The starting design is an antibody Fv that sits against the strands and neighbouring loops of a DUF4160 domain-containing protein. Nothing here has been made or assayed: structures and binding outcomes alike are computed.

Target: MGKLVQIGNIIIRVYANDHLPPHFHIITPDADALVDIATLEILKGKLPRKAEEAALEWAAQNRKLIAAEWNRTNPRFPIA

Starting design: VH: QVQLQESGPGLVKPSETLSLTCTVSGFNVSDDEWHWVRQAPGKGLEWLGVIDYNGITTYNTPFTSRLTISVDTSKNQFSLKLSSVTAADTAVYYCARSNVTDFDHWGQGTLVTVSS VL: EIVLTQSPDFQSVTPKEKVTITCRASQSIEELLHWYQQKPDQSPKLLIKHASLQVSGIPSRFSGSGSGTDFTLTINSLEAEDAATYYCQQSYSDIWTFGQGTKLEIK

Predicted starting complex, target first:
Amino acid sequence: MGKLVQIGNIIIRVYANDHLPPHFHIITPDADALVDIATLEILKGKLPRKAEEAALEWAAQNRKLIAAEWNRTNPRFPIA
Amino acid sequence: QVQLQESGPGLVKPSETLSLTCTVSGFNVSDDEWHWVRQAPGKGLEWLGVIDYNGITTYNTPFTSRLTISVDTSKNQFSLKLSSVTAADTAVYYCARSNVTDFDHWGQGTLVTVSS
Amino acid sequence: EIVLTQSPDFQSVTPKEKVTITCRASQSIEELLHWYQQKPDQSPKLLIKHASLQVSGIPSRFSGSGSGTDFTLTINSLEAEDAATYYCQQSYSDIWTFGQGTKLEIK
């Protein structure tokens, strides 16, 4: 239901009816970030370096999964 | 190590403008999103508005005509001006930083009383 | 405008008991619901974010649950220092809102 994976204390997910550009959330106990799905650049927020590296590494290997979940939850703004 | 500190007059006359400044240390004010929240004596928390890292402001509906939030990057500060105040604007005013979706840092709060 | 309604407004509680506070949203806010503790004359303190994620340094007796419109903060085995007012806050819309607060006092 929008949650893509949990890596230790890092949650990677999308939310329904979200805004452009297509993005996902990286959530940790002490910090959050929004990341552009297309570029994997951080749009908002700041993460500890270790958490950022782990999350972006997973995201780089799982772009299709992320895009599919975005499309399912954000049908107004599909990713091709 | 992050500190937010509100400053400004504690007493403001009705119909005048309430003006507060939040001094930020430990973060660069241009890199984050900054909020004002207030709390009338004995009452709950009321979100006033935010300024984002692009300088775009969003204000709570009742305040859209009276509230201005701005940033001074040279002093690492952001500020609130609330015009045409009444006794209903008496409150403790907090500045706060959001961590994307939640408030992770708060100032200590400063009481502003609106009285003749 | 998303309205958050907390229950109860006030509760007198005995130490070591389990306490449950609810927050109901006027529309679905998914999991974008956060809980704060405010002690007298202090700033609010973040306890739980994203409905159920405990912030570092918060005692394990605090937990959160829920999604959509119905959310719960639970204090398992209340301690005296937990006497405070608790607020929920949503960040789903562009205009952020707080619940009206739930005040806990020690019997």

Numbering runs sequentially along each chain, not by an antibody scheme. Heavy-chain Glu33, Tyr53 and Val100 gather around target Lys44, while heavy-chain Asn99 hydrogen-bonds to the target backbone. Light-chain CDR1 meets target Arg13, Tyr15 and Ala16. Light-chain Lys49, His50 and Ser56 reach the target stretch from Ile27 to Asp32.

Trial 1 is heavy-chain Glu33→Asp + Asn99→Gln. Glu33 lies against target Lys44 in a salt bridge, and Asn99 bonds to the backbone of target Asp30 and Asp32 while touching Ala31. Predicted binding is improved, and this becomes the reference, the running best on which subsequent swaps are made. Asp33 keeps the salt bridge, Gln99 bonds to the backbone of target Asp32 and Lys46, and heavy-chain Asp31 settles against that lysine. The longer amide may help by spanning two target segments, though neither swap is tested alone.

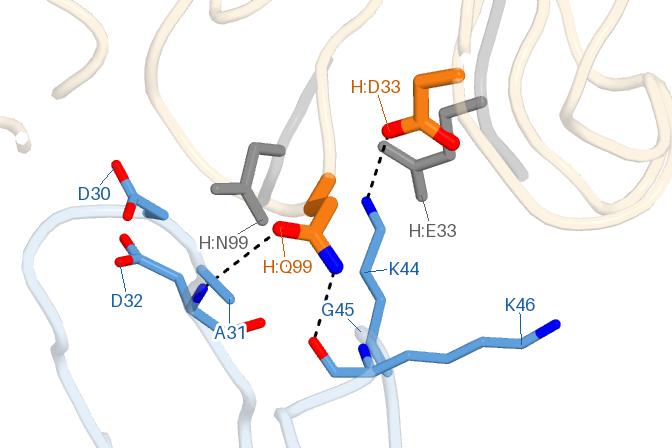
Heavy-chain Glu33→Asp + Asn99→Gln near target Asp32, Lys44 and Lys46, with old side chains gray, new ones orange and target residues blue. Throughout, dashed lines are the polar contacts of just the one model drawn; some don't hold up in repeat predictions, and the text doesn't count them.

Trial 2 makes heavy-chain Asp31→Ser + Gln99→Tyr, replacing a salt bridge to target Lys46 and the amide that bonds to the target backbone. Computed binding goes down sharply. The model finds no reliable placement, so there are no contacts to interpret; lost charge and added bulk are both plausible causes.

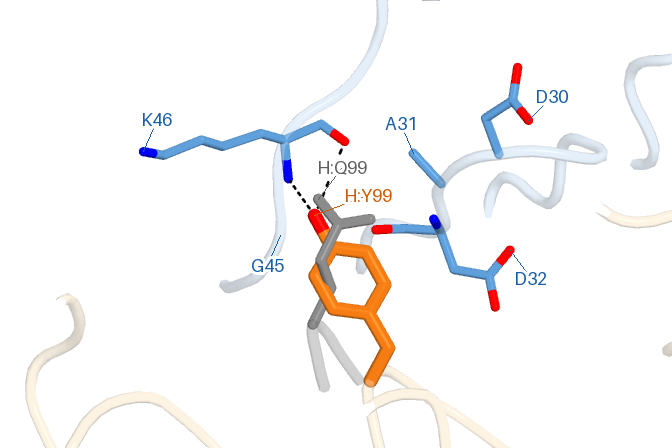
Heavy-chain Gln99→Tyr beside target Ala31, Asp32 and Lys46.

Trial 3 pairs heavy-chain Asp31→Asn + light-chain Leu32→Ile. The old residues contact target Lys46 and Tyr15, respectively. The variant ranks worse than the reference. Ile32 still meets Tyr15, but Asn31 only grazes target Lys44, and light-chain Glu30 leaves target Tyr15 and Ala16 for Arg13. The missing Lys46 salt bridge is a likely cost, although the light-chain rearrangement may contribute.

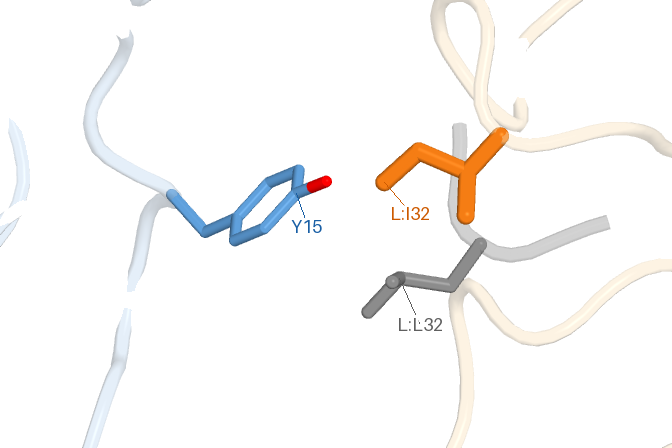
Light-chain Leu32→Ile beside target Tyr15.

In trial 4, the swaps are light-chain Leu32→Tyr + Ser56→His. Leu32 rests on target Tyr15, and Ser56 hydrogen-bonds to target Asp30 through its backbone and side chain. The pair scores far below the reference. No dependable pose emerges; either larger ring might crowd its site.

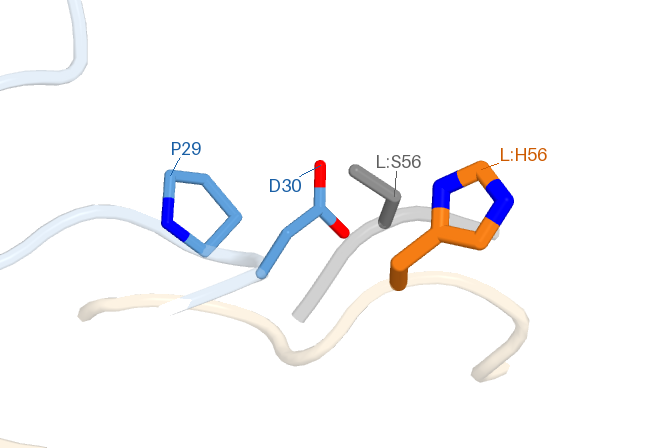
Light-chain Ser56→His near target Pro29 and Asp30.

Trial 5 is light-chain Gln54→Val, at a residue that only brushes target Pro29. Predicted binding is essentially unchanged, and the reference stays. Valine is just as peripheral, which probably explains the indifference despite some lost packing elsewhere.

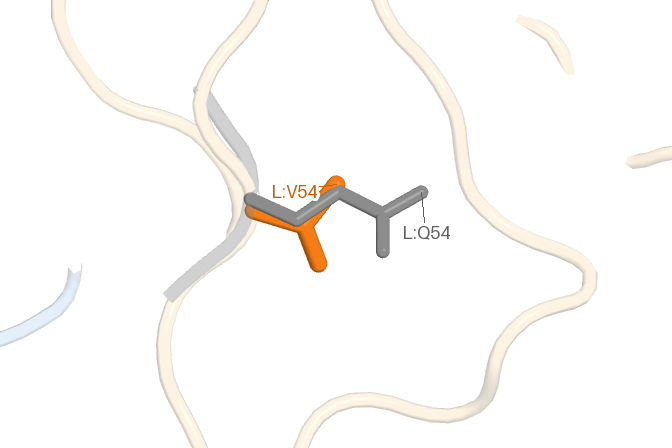
Light-chain Gln54→Val, with no target residue near enough to draw.

Trial 6 combines heavy-chain Tyr53→Phe + Gln99→Glu. Tyr53 leans on target Lys44, and Gln99 bonds to the backbone of target Asp32 and Lys46. Predicted binding is greatly reduced. Both new residues keep those contacts, although heavy-chain Asp31 loses its packing against Lys46, so the contacts explain little. One inference is that Glu99 brings an unwelcome negative charge near target Asp30 and Asp32, but the swaps are not separated.

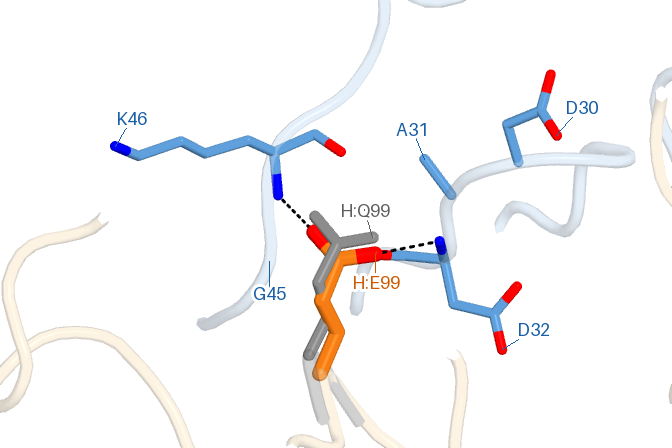
Heavy-chain Gln99→Glu among target Asp30, Asp32 and Lys46.

Trial 7 introduces light-chain Glu30→Leu + Ser56→Tyr. Glu30 touches target Tyr15 and Ala16 and bonds to the latter's backbone; Ser56 bonds to target Asp30. The variant ranks far worse. Its placement is too uncertain to read, leaving lost polarity at the first site and bulk at the second as possibilities.

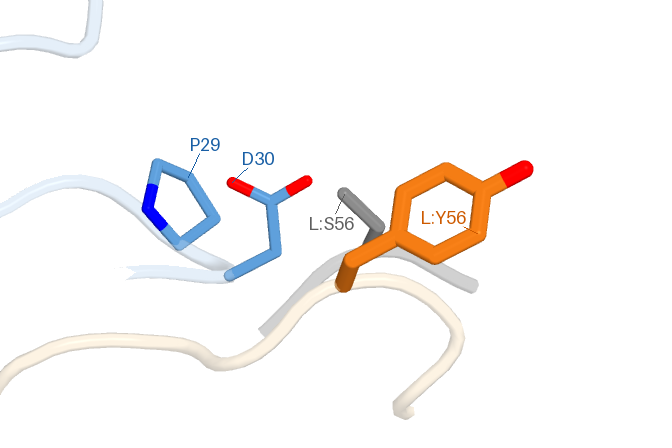
Light-chain Ser56→Tyr near target Pro29 and Asp30.

Trial 8 is a single swap, heavy-chain Asp102→Asn, where the old carboxylate sits close to target Asp32. Computed binding goes up, and the variant becomes the reference. Asn102 hardly contacts Asp32, while light-chain Lys49 gains a hydrogen bond to the backbone of target Ala31. The likely benefit is relief of repulsion, since asparagine keeps roughly the shape of aspartate without its charge.

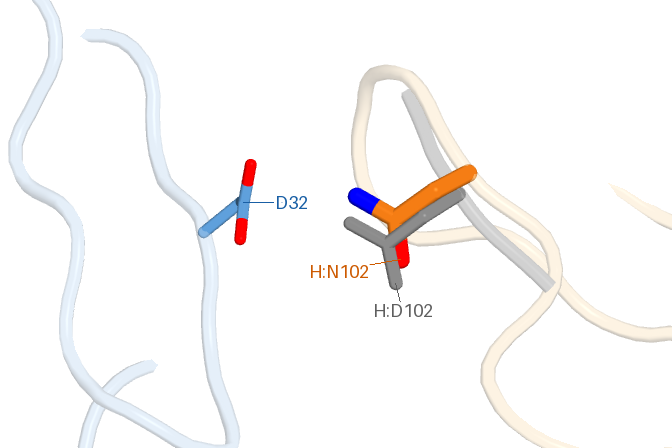
Heavy-chain Asp102→Asn beside target Asp32.

Trial 9 makes heavy-chain Asp33→Tyr + light-chain His50→Trp. Asp33 pairs with target Lys44; His50 hydrogen-bonds to target Tyr15 and Asp32 and lies against Tyr15 and Ile27. The modelled interface deteriorates severely. The pose shifts, putting Tyr33 on target Asp32 and Trp50 against target Asn9, Ile11 and Ile27 through Pro29. Heavy-chain Asp31 and Gln99 lose their bonds to target Lys46. Probably one or both large rings cannot fit the original arrangement.

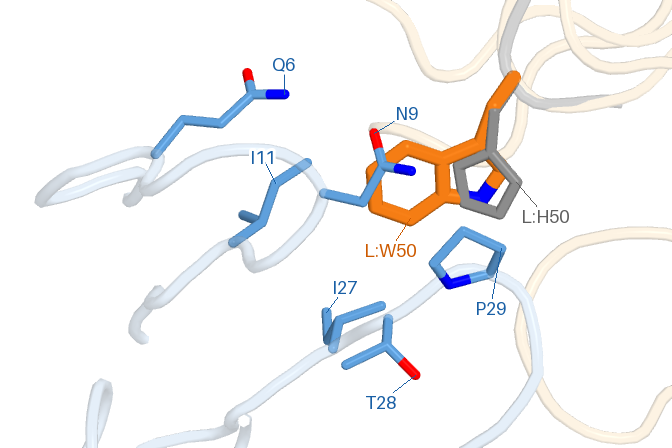
Light-chain His50→Trp near target Asn9, Ile11, Ile27 and Pro29, with the old binder overlaid on the new pose.

Trial 10 is heavy-chain Asp31→Trp, at the acid that rests against target Lys46 and pairs with its charge. It scores far below the reference. Tryptophan still touches the lysine but cannot form a salt bridge, suggesting that contact area is no substitute for charge here.

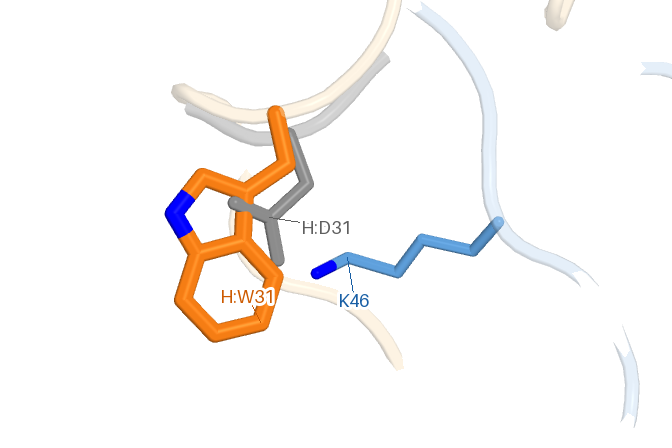
Heavy-chain Asp31→Trp beside target Lys46.

Trial 11 is heavy-chain Tyr53→Leu. In the reference, the tyrosine lies along target Lys44 and hydrogen-bonds to the backbone of target Leu43. The variant ranks better and is carried forward. Leu53 only skims those residues in this model, while heavy-chain Val100 regains contact with Lys44. A smaller side chain may let the lysine settle against the valine, and the hydroxyl's bond appears dispensable.

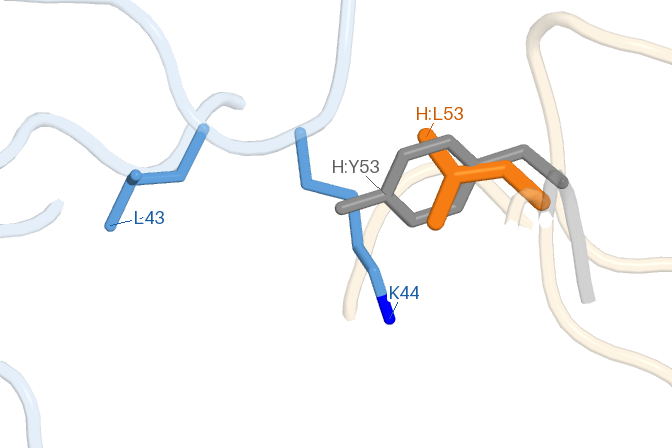
Heavy-chain Tyr53→Leu near target Leu43 and Lys44.

Trial 12, light-chain Ser56→Pro, changes the serine that hydrogen-bonds to target Asp30. Predicted binding is reduced. Proline, with neither a hydroxyl nor a backbone NH, simply rests against target Pro29 and Asp30, and light-chain His50 shifts its packing from target Tyr15 to Asp32. A rigid, nonpolar residue may suit this acidic edge poorly.

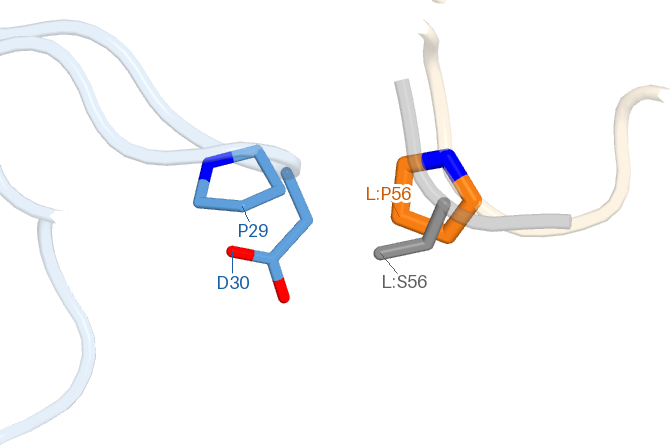
Light-chain Ser56→Pro near target Pro29 and Asp30.

Trial 13 joins heavy-chain Asp31→Asn + light-chain Asp94→Gly. The first acid pairs with target Lys46; the second has no consistent target partner. Computed binding goes down. Neither replacement holds a target contact, and light-chain Ser56 loses its backbone bond to target Asp30. The lost salt bridge is again the likelier cause, though glycine could also loosen its own loop.

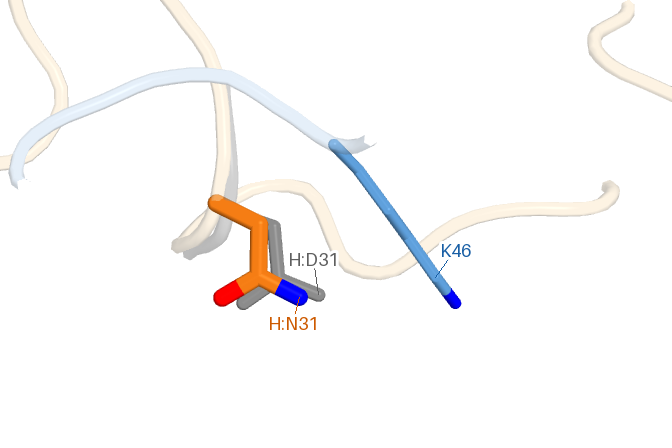
Heavy-chain Asp31→Asn beside target Lys46.

Trial 14 makes light-chain Glu31→Asp + Tyr92→Lys. Glu31 forms a salt bridge with target Arg13, while Tyr92 scarcely reaches target Asn17. The modelled interface improves, and both swaps enter the reference. Light-chain Asp31 keeps the bridge and adds packing and a hydrogen bond with target Tyr15. Lys92 bonds to the backbone of target Ala16, and light-chain Glu30 now also pairs with Arg13. This richer polar network probably outweighs some lost packing, though neither swap can take sole credit.

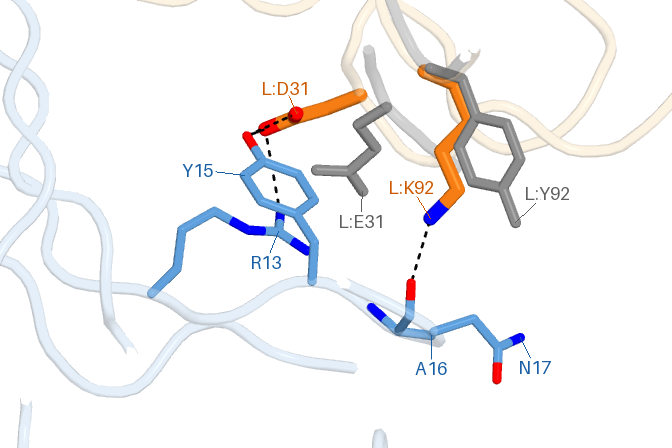
Light-chain Glu31→Asp + Tyr92→Lys around target Arg13, Tyr15, Ala16 and Asn17.

Trial 15 is heavy-chain Asp31→Thr + light-chain Asp31→Ile. The heavy-chain acid pairs with target Lys46, and the light-chain acid engages target Arg13 and Tyr15. The result ranks far worse. Thr31 has no lasting target contact, Ile31 offers only packing against Arg13 and Tyr15, and light-chain Glu30 loses its bridge too. Removing charge pairs on both chains likely accounts for the large drop.

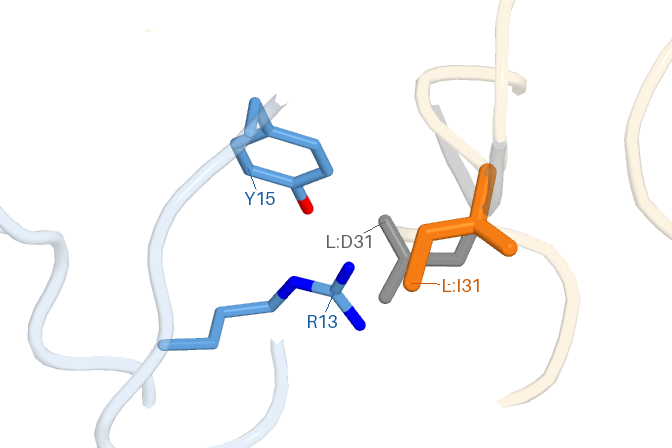
Light-chain Asp31→Ile beside target Arg13 and Tyr15.

Trial 16 combines heavy-chain Leu53→Ile + light-chain Ser56→Asn. Leu53 now rests on target Lys44, and Ser56 bonds to target Asp30. The variant scores about level with the reference and is not kept. Ile53 still meets Lys44, Asn56 makes only glancing contact, and heavy-chain Asn102 gains a hydrogen bond to target Asp32. The serine's bonds therefore seem either modest in value or compensated here.

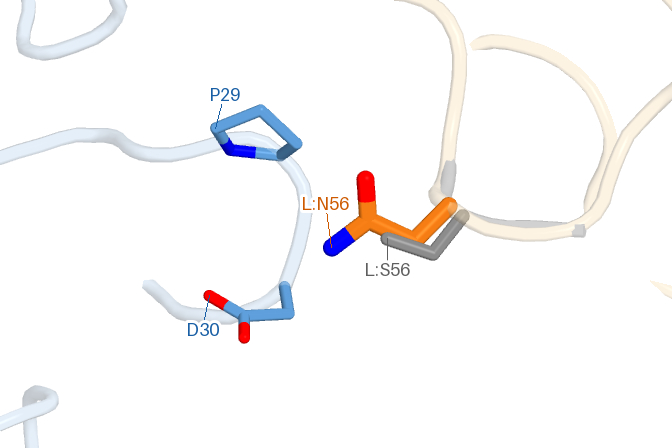
Light-chain Ser56→Asn near target Pro29 and Asp30.

Trial 17 is light-chain Glu30→Tyr. The glutamate pairs with target Arg13, touches Tyr15 and bonds to the Ala16 backbone. Predicted binding is reduced. Tyrosine lies against target Tyr15 and Ala16 and bonds to Asn17, but the salt bridge is gone, as is the bond from light-chain Lys92 to Ala16. The ring's contacts apparently do not repay those losses.

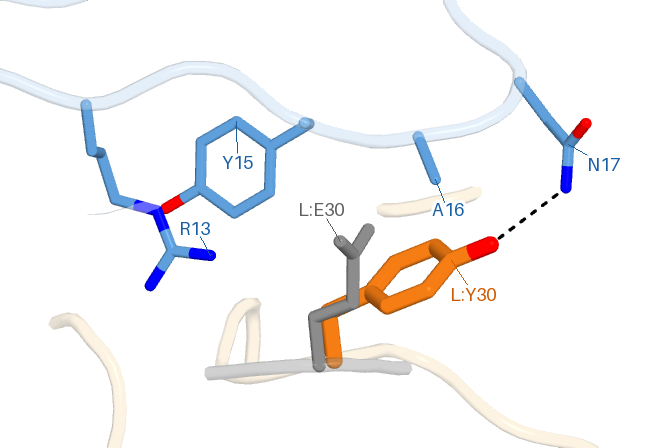
Light-chain Glu30→Tyr among target Arg13, Tyr15, Ala16 and Asn17.

Trial 18 makes light-chain Leu53→Ile, where leucine sits against target Ile11. Computed binding holds about steady, and the reference stands. Isoleucine makes the same contact, suggesting that this hydrophobic spot accepts either branching pattern.

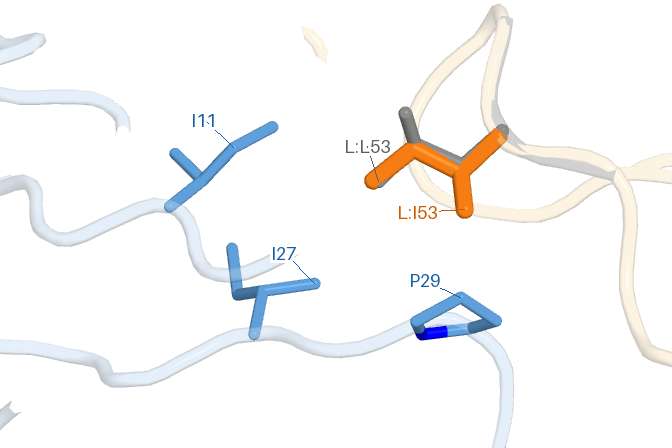
Light-chain Leu53→Ile near target Ile11, Ile27 and Pro29.

The best design overall is the reference from trial 14, which ranks far better than the start and has a confidently modelled interface. It carries heavy-chain Glu33→Asp + Tyr53→Leu + Asn99→Gln + Asp102→Asn and light-chain Glu31→Asp + Tyr92→Lys.

Final design: VH: QVQLQESGPGLVKPSETLSLTCTVSGFNVSDDDWHWVRQAPGKGLEWLGVIDLNGITTYNTPFTSRLTISVDTSKNQFSLKLSSVTAADTAVYYCARSQVTNFDHWGQGTLVTVSS VL: EIVLTQSPDFQSVTPKEKVTITCRASQSIEDLLHWYQQKPDQSPKLLIKHASLQVSGIPSRFSGSGSGTDFTLTINSLEAEDAATYYCQQSKSDIWTFGQGTKLEIK

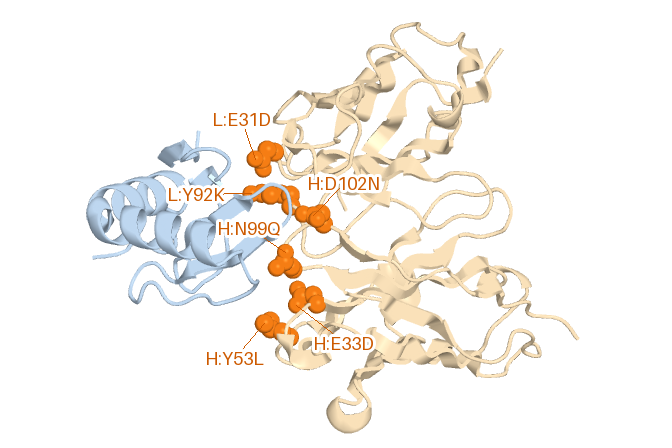
The whole final complex, with the target pale blue, the binder pale orange and side chains that differ from the start as orange spheres.

Against this target, the predictions favor acids facing its basic residues: heavy-chain Asp31 at target Lys46, heavy-chain Asp33 at target Lys44, and light-chain Glu30 and Asp31 at target Arg13. Every variant that removes one of these charges ranks worse, with single swaps supporting heavy-chain Asp31 and light-chain Glu30 most directly. Around target Asp32 the preference reverses, toward neutral amides at heavy-chain 99 and 102, alongside the salt bridge from light-chain Lys49 and the hydrogen bond from light-chain His50.

The favored packing comes from moderate aliphatic side chains: heavy-chain Leu53 and Val100 at target Lys44, light-chain Leu32 at target Tyr15, and leucine or isoleucine at light-chain 53 against target Ile11. Light-chain Lys92 supplies a donor to the target backbone, and light-chain 56 appears to suit a small polar residue. The predictions argue against extra negative charge near target Asp32, proline at light-chain 56, and large aromatic replacements for the polar contacts, though most of those rings are tested only in pairs of swaps.